The starting design was a nanobody directed against a STAS domain-containing protein from the Rhizobium/Agrobacterium group. All structures and binding effects described here were predicted, and none was measured.

Target sequence: MVPEILTLPSSLSIRGITAAHESLLDALKTNKAVTIDIPADAHADLSFIQLIEASRVYARTEGKYVTLMKPASQSVLDTLRRGGFLNDMDEASRLFWLHGKEIQ

Starting nanobody: EVQLVESGGGLVQAGGSLRLSCAASGSIIGFHPVGWYRQAPGKQRVVVASISGYDIINYSNSVKGRFTISRDNAKNTVYLQMNSLKPEDTAVYYCWLLDFSGRLYWGQGTQVTVSS

Computed backbone of the complex, before any changes:
Amino acid sequence: MVPEILTLPSSLSIRGITAAHESLLDALKTNKAVTIDIPADAHADLSFIQLIEASRVYARTEGKYVTLMKPASQSVLDTLRRGGFLNDMDEASRLFWLHGKEIQ
Amino acid sequence: EVQLVESGGGLVQAGGSLRLSCAASGSIIGFHPVGWYRQAPGKQRVVVASISGYDIINYSNSVKGRFTISRDNAKNTVYLQMNSLKPEDTAVYYCWLLDFSGRLYWGQGTQVTVSS
């Protein structure tokens, strides 16, 4: 199985999240497996983190698969940290977001 | 069910080299994140190296320039080449695989002991 690649826009804050949400929903409706490519320069906030986490739950419920093409950028990592996600994250979730990238 | 079997650990002098292997069964390793953690005596398990499903590689700062992760999809195996070993590298090394459903699999671990 080769996952479908979905490249997200660079604007992933509350103002830009609607386009990302629609694209991700469409990809998951039409594909069994989706790899999300988050641009390195993407501006992401807490709403984006919540979208990705909701997508993981949706995919699990529907027998579908979601992964990231590359480890979270520093911007995404900072957002995860500010939102308190890193403190309570289980190891599978940590590897989902970071692929084993070391956290400063 | 996915199974991961590490091999290649052992006792080596400081400055020496070892190559660890992790053979996977029950799933192909292609497009999956895979990697290595290690656990030193009395310490928590920490990241060593990873390779994404799209060949993006990361190393912990403590091993950069000394360790090389690779994979051979035809053999369904991931490798860790460890050069310039230090006593601080002494640990049980675990390979891991994150499958597409988000389930994390671990190997049994292989002991690496670096004597000074």

Residues are numbered sequentially along each chain, not by an antibody scheme. The nanobody lay across the target's C-terminal helix, the loop after it and the neighbouring strands. Its Tyr37, Trp96, Leu98 and Leu104 covered the helix between target Glu91 and Phe96, while Pro33 and CDR2 met the loop around target His99. Binder Tyr54, Phe100 and Ser101 reached the strands, and Phe31 lay against the target's N-terminus. Each trial mutated the current lead, initially this design, and was compared with it.

In trial 1, Tyr54Met made the modelled interface deteriorate sharply. In CDR2, the tyrosine had hydrogen-bonded to target Thr35 and rested against both it and Met69. The variant could not be placed reliably on the target. Methionine keeps hydrophobic bulk but has neither the hydroxyl nor the rigid ring, so one or both probably mattered.

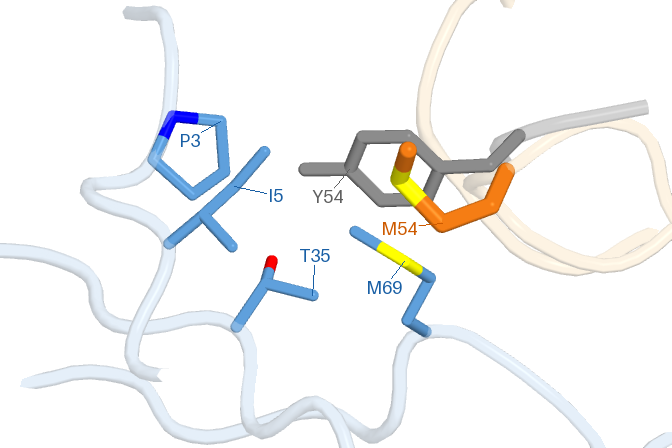
Tyr54Met overlaid on the earlier pose near target Thr35 and Met69, with the old side chain gray, the new one orange and target residues blue. Throughout, dashed lines are the polar contacts of just the one model drawn; the description keeps to bonds found in a majority of the models.

Trial 2 introduced His32Tyr in CDR1, and the modelled interface deteriorated. The histidine had made no consistent contact with the target, and the tyrosine variant had no dependable pose, so the contacts did not explain the result.

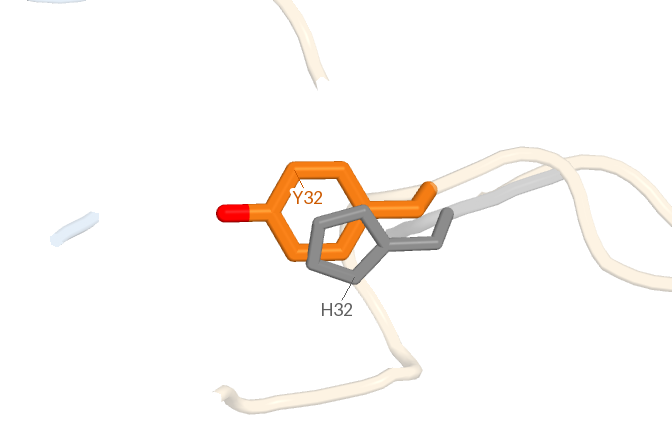
His32Tyr, with no target residue close enough to be drawn.

With Ser50Gln/Gly102Asp in trial 3, the modelled interface deteriorated. Binder Ser50 in CDR2 had hydrogen-bonded to the backbone of target His99, whereas Gly102 in CDR3 had only grazed target Ala92. The variant's position was uncertain. Glutamine may be too long to reproduce serine's close backbone bond, but its effect could not be separated from that of the aspartate.

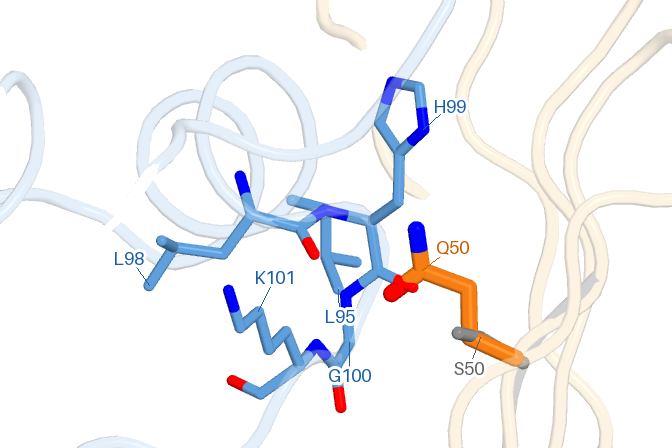
Ser50Gln overlaid on the earlier pose, beside target His99, Gly100 and Lys101.

Asn58Val, in trial 4, led to a deterioration of the modelled interface. The CDR2 asparagine had lain against target Lys101, and no trustworthy pose emerged with valine. Valine is short and branches next to the backbone, a shape that may reach this target loop poorly.

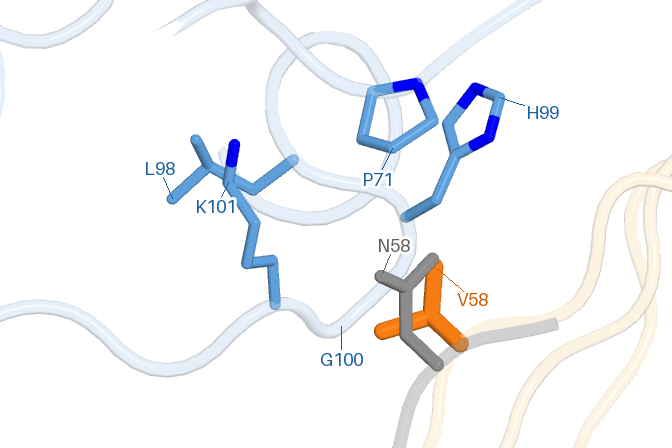
Asn58Val near target Pro71, Gly100 and Lys101.

Trial 5 combined Pro33Gly/Asn58Phe, and the modelled interface deteriorated. Binder Pro33 had touched target His99 and Asn58 had touched target Lys101, but neither replacement could be located with confidence. Glycine may have loosened CDR1, or the phenyl ring may have crowded the target loop.

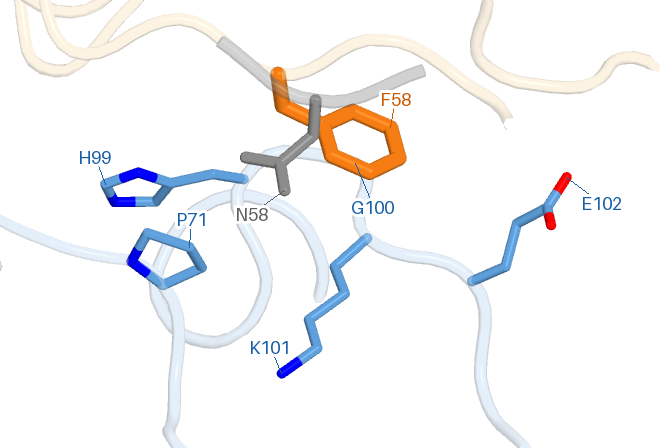
Asn58Phe near target Pro71 and the loop from His99 to Glu102.

In trial 6, Ser50Gln/Asn58Thr caused a large deterioration of the modelled interface. Both CDR2 residues had faced the same target loop, the serine bonding to the His99 backbone and the asparagine meeting Lys101. The variant found no settled orientation. Glutamine lengthened one side chain and threonine gave the other a valine-like branch, and either could have disturbed the fit.

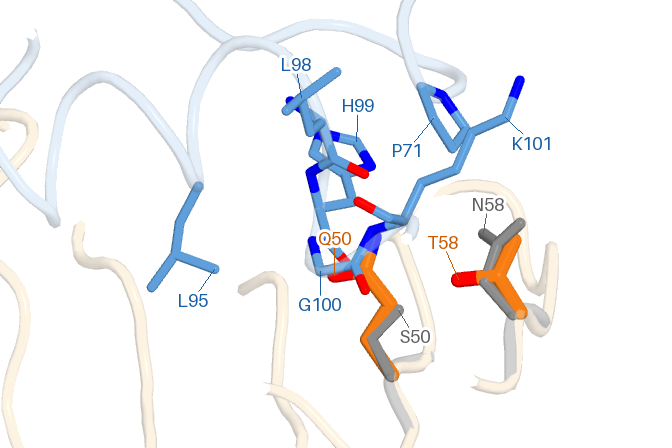
Ser50Gln/Asn58Thr overlaid on the earlier pose, near target Pro71, His99, Gly100 and Lys101.

Trial 7 tested Ser101Ala/Leu104Lys in CDR3, and the modelled interface deteriorated. Binder Ser101 had contacted target Tyr65, and Leu104 had covered target Glu91, Ala92 and Leu95. No reliable complex was predicted. Although lysine could in principle pair with Glu91, its charge may suit the otherwise nonpolar patch poorly. The lost serine hydroxyl could also have contributed.

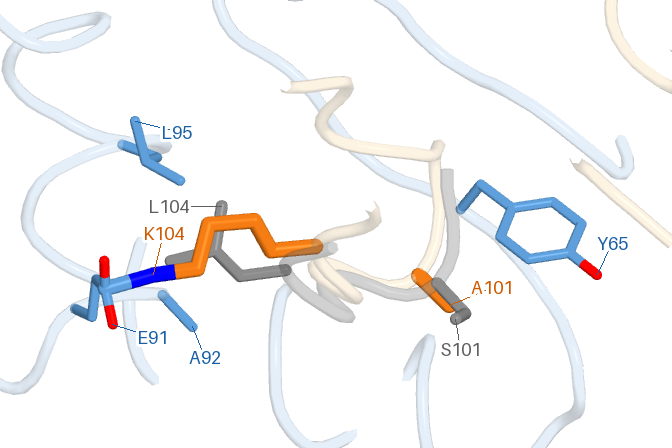
Ser101Ala/Leu104Lys with target Tyr65, Glu91, Ala92 and Leu95.

After Gly53Val/Tyr54Val in trial 8, the modelled interface deteriorated. Binder Gly53 had no regular target contact, while Tyr54 had supplied the bond to target Thr35 and the contact with Met69. The new pose was poorly defined. Like methionine, valine lacks tyrosine's ring and hydroxyl, though replacing the flexible glycine may also have strained CDR2.

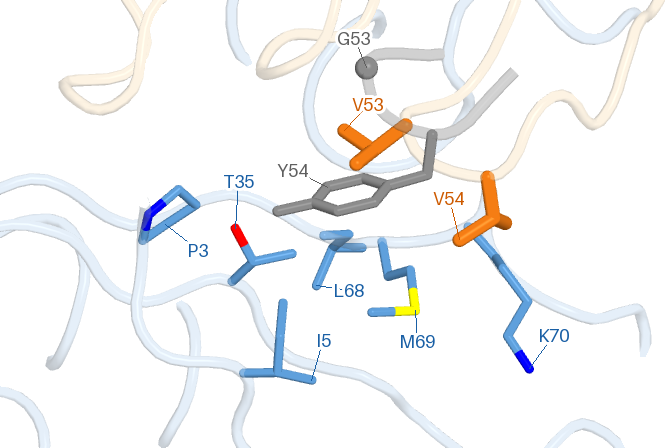
Gly53Val/Tyr54Val near target Ile5, Thr35, Met69 and Lys70.

Trial 9, Phe31Trp/Leu98Gly, saw the modelled interface deteriorate severely. Binder Phe31 in CDR1 had leaned on target Val2 and Pro3, and binder Leu98 in CDR3 on target Ala92, Leu95 and Phe96. The variant could not be positioned convincingly. Removing the leucine side chain plausibly left a gap over the hydrophobic helix face, but the larger ring at position 31 was not tested separately.

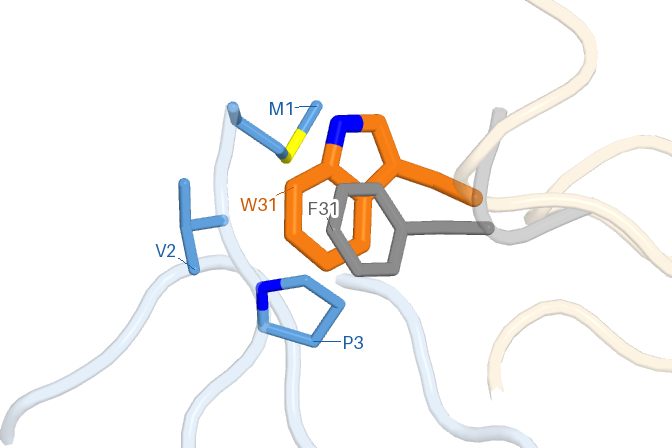
Phe31Trp beside target Met1, Val2 and Pro3.

In trial 10, Ile56Thr/Phe100Leu made the modelled interface deteriorate. Binder Ile56 had rested on target Lys70 and Pro71, and Phe100 on target Pro3 and Tyr65. Where the variant sat remained unclear. Both mutations reduced nonpolar surface, which may have weakened the predicted contact at either site.

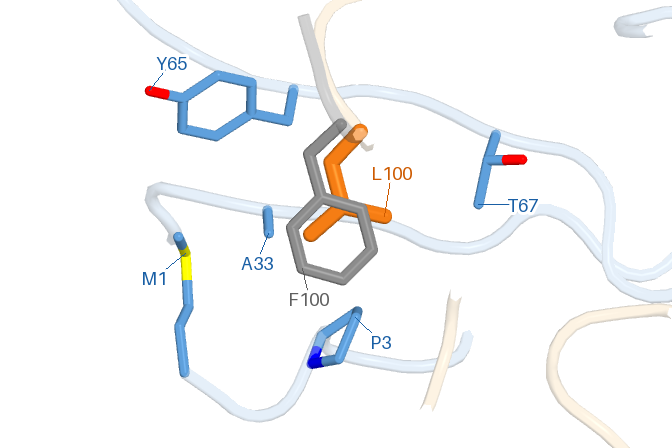
Phe100Leu near target Met1, Pro3, Ala33, Tyr65 and Thr67.

Ser50Leu followed in trial 11, and the modelled interface deteriorated greatly. Leucine cannot form the side-chain hydrogen bond that serine had made to the backbone of target His99, and the variant had no credible pose. Together with the glutamine variants, this single mutation suggested that the position needs a side chain that is small as well as polar.

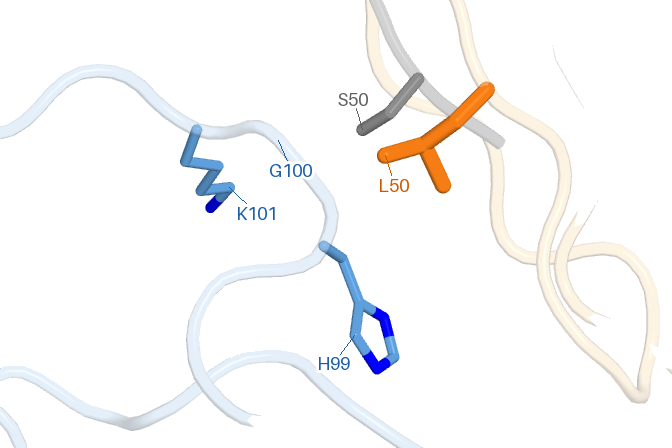
Ser50Leu beside target His99, Gly100 and Lys101.

Trial 12 made the conservative mutation Phe100Tyr, and the modelled interface deteriorated. The CDR3 phenylalanine had sat against target Pro3 and Tyr65, but the tyrosine variant could not be placed with any certainty. Since the ring was retained, the added hydroxyl may have lacked room or a bonding partner.

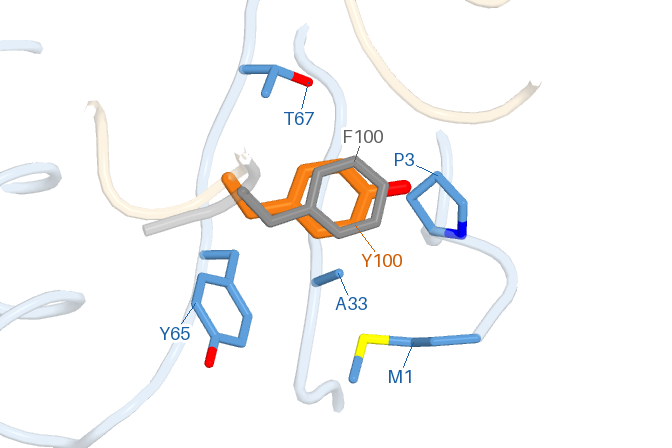
Phe100Tyr among target Met1, Pro3, Ala33, Tyr65 and Thr67.

With Ile56Gly in trial 13, the modelled interface deteriorated. Glycine removed the CDR2 side chain that had met target Lys70 and Pro71, and the pose became unreliable. The proline ring and the hydrocarbon part of the lysine probably favor a nonpolar partner, consistent with the earlier threonine variant.

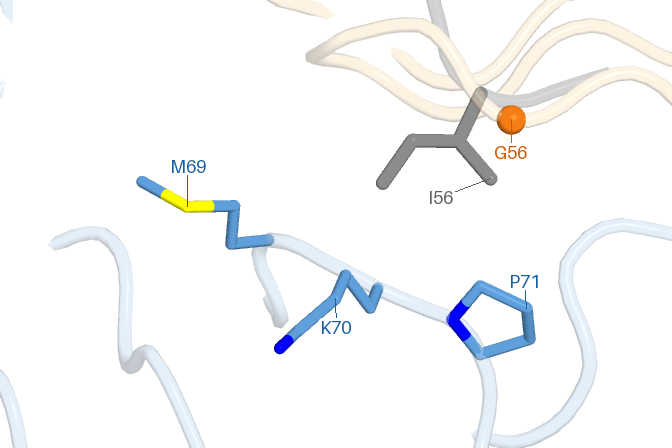
Ile56Gly near target Met69, Lys70 and Pro71.

In trial 14, Asn58Asp/Leu98Ile produced a deterioration of the modelled interface. Binder Asn58 had adjoined target Lys101, and binder Leu98 had covered target Ala92, Leu95 and Phe96. No well-defined pose resulted, so there was no evidence that the aspartate paired with the lysine. Either the new charge or isoleucine's different branching could have been responsible.

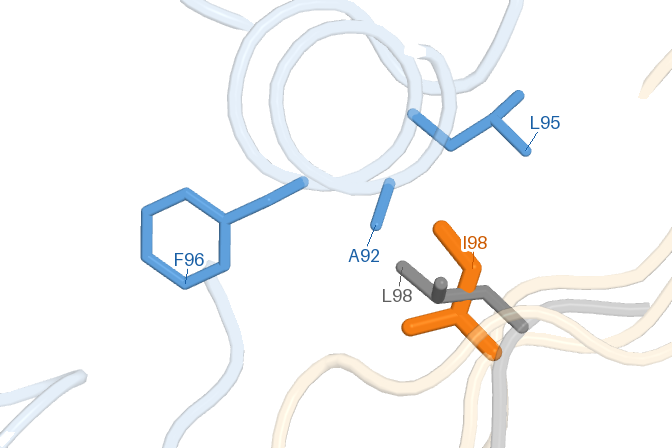
Leu98Ile beside target Ala92, Leu95 and Phe96.

Trial 15 introduced Pro33Ser/Gly102Glu, and the modelled interface improved greatly. Where binder Gly102 had only skimmed target Ala92, the glutamate formed a salt bridge with target Arg56. Binder Ser33 just brushed target Leu95 and His99, in place of proline's firmer contact with His99. The rest of CDR1 also engaged differently: Ile29 reached target Tyr65 and His32 met target Thr67 and Phe96, while Phe31 left target Val2 and Pro3. Framework Tyr37 lost its contact with target Leu95. The new charge pair and a CDR1 freed from proline's constraint were both plausible causes, and neither was isolated. This variant became the current lead.

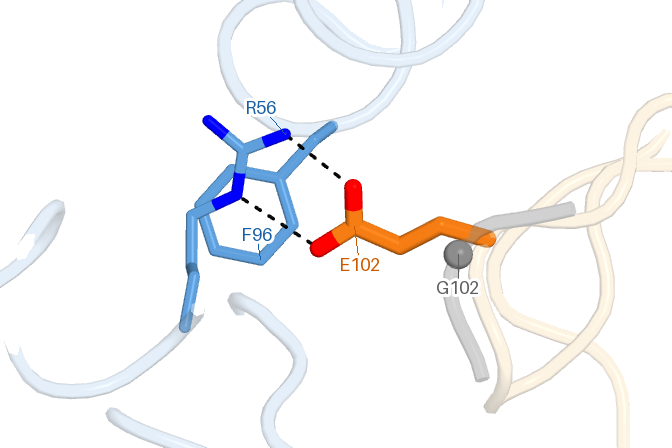
Gly102Glu with target Arg56 and Phe96.

On that lead, trial 16 added Asn58Leu, and the modelled interface improved. The asparagine had contacted target Lys101, whereas leucine also reached Pro71 and Gly100. Binder Leu98 and Glu102 gained contact with target Phe96, although framework Ser60 and Asn61 lost their contact and hydrogen bond, respectively, with the target's own Glu102. Leucine branches farther from the backbone than valine and probably spanned the two target loops better, though valine had been tested on a different lead. The mutation was carried forward.

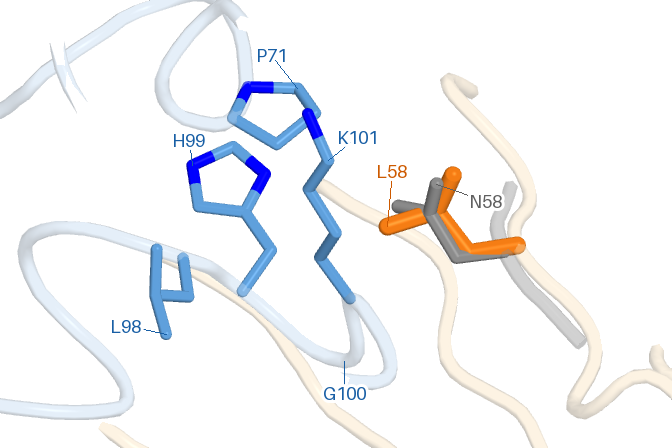
Asn58Leu near target Pro71, Gly100 and Lys101.

Trial 17 applied His32Tyr to the current lead, and the modelled interface deteriorated sharply. In this design, the histidine lay against target Thr67, Phe96 and His99, with hydrogen bonds to His99 and the Phe96 backbone. With tyrosine, the complex could no longer be modelled reliably. The larger ring probably did not fit this enclosed site, although that would not explain trial 2, where the histidine had no consistent contacts.

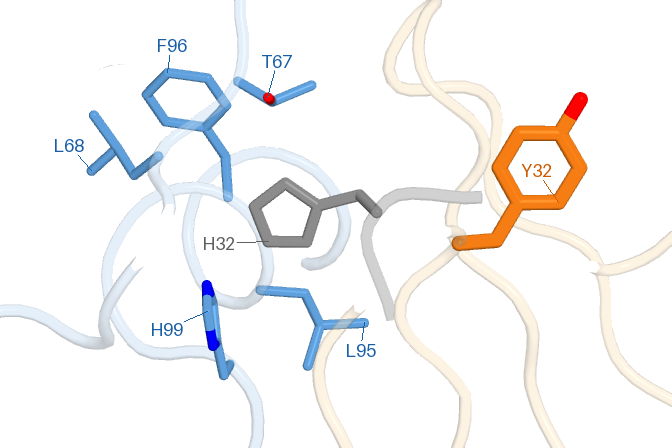
His32Tyr overlaid on the earlier pose, among target Thr67, Leu68, Leu95, Phe96 and His99.

In trial 18, Ser33Leu improved the modelled interface. The serine had no persistent target contact in the current lead, whereas leucine settled against target Leu95 and His99, apparently filling space over a largely nonpolar surface. The neighbouring binder His32 gained contact with target Leu68 and exchanged its hydrogen bond to the Phe96 backbone for one to the Leu68 backbone. It stopped pressing against His99 but kept its hydrogen bond there, and binder Leu98 lost contact with target Phe96. This variant became the current lead.

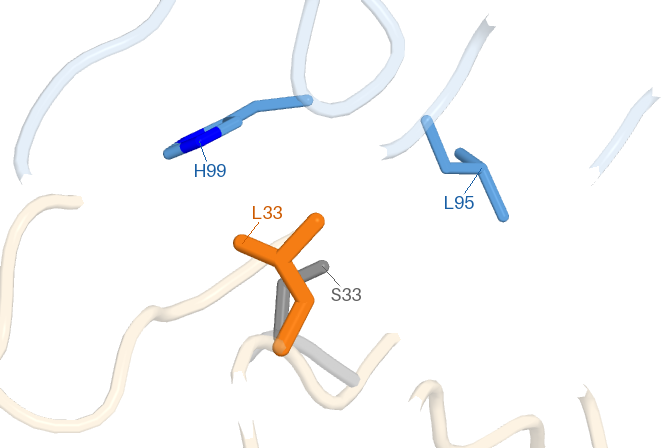
Ser33Leu beside target Leu95 and His99.

Trial 19 tested His32Asn, and the modelled interface was essentially unchanged. The histidine had touched target Thr67, Leu68 and Phe96 and hydrogen-bonded to His99 and the Leu68 backbone. Asparagine retained only the Thr67 contact, and binder Ile56 lost touch with target Lys70. The contacts did not explain why these losses cost so little, but the result suggested that the site tolerates a smaller side chain better than a larger one. Histidine was retained.

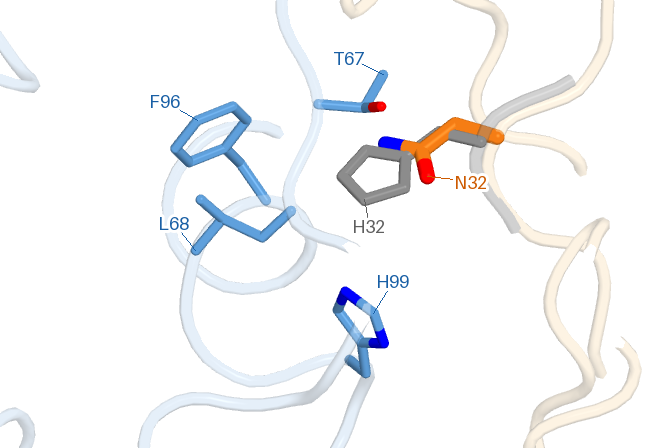
His32Asn near target Thr67, Leu68, Phe96 and His99.

The best design overall was that of trial 18, which differed from the start by Pro33Leu/Asn58Leu/Gly102Glu. Its modelled interface was greatly improved over the starting one and was predicted with confidence.

Final nanobody: EVQLVESGGGLVQAGGSLRLSCAASGSIIGFHLVGWYRQAPGKQRVVVASISGYDIILYSNSVKGRFTISRDNAKNTVYLQMNSLKPEDTAVYYCWLLDFSERLYWGQGTQVTVSS

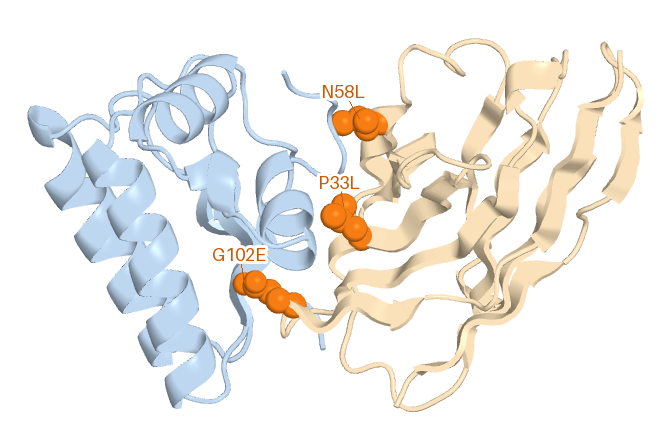
The final complex, with the target pale blue, the binder pale orange and the side chains that differ from the start as orange spheres.

For this target, the predictions favored nonpolar coverage of the helix face around Leu95, supplied by binder Leu33, Trp96, Leu98 and Leu104. They also favored medium-sized aliphatic side chains, binder Ile56 and Leu58, against the target loops bearing Met69 to Pro71 and Lys101. Aromatic residues suited the strands, with binder Tyr54 bonding to target Thr35 and binder Phe100 lying between the target's N-terminus and Tyr65. Around these patches, the favored polar residues had specific partners: a small Ser50 for the backbone of target His99, Glu102 for target Arg56, and framework Tyr37 and Arg45 for target Glu91. The framework pair was never mutated, and the glutamate was never tested alone. Position 32 accepted histidine or asparagine.

The predictions disfavored enlarging binder Ser50 or His32, replacing Tyr54 with methionine, adding a hydroxyl to Phe100, stripping the side chain from Ile56 and, on the starting design, placing valine at position 58. Paired mutations argued less directly against shrinking or reshaping binder Leu98 and against putting a positive charge at position 104.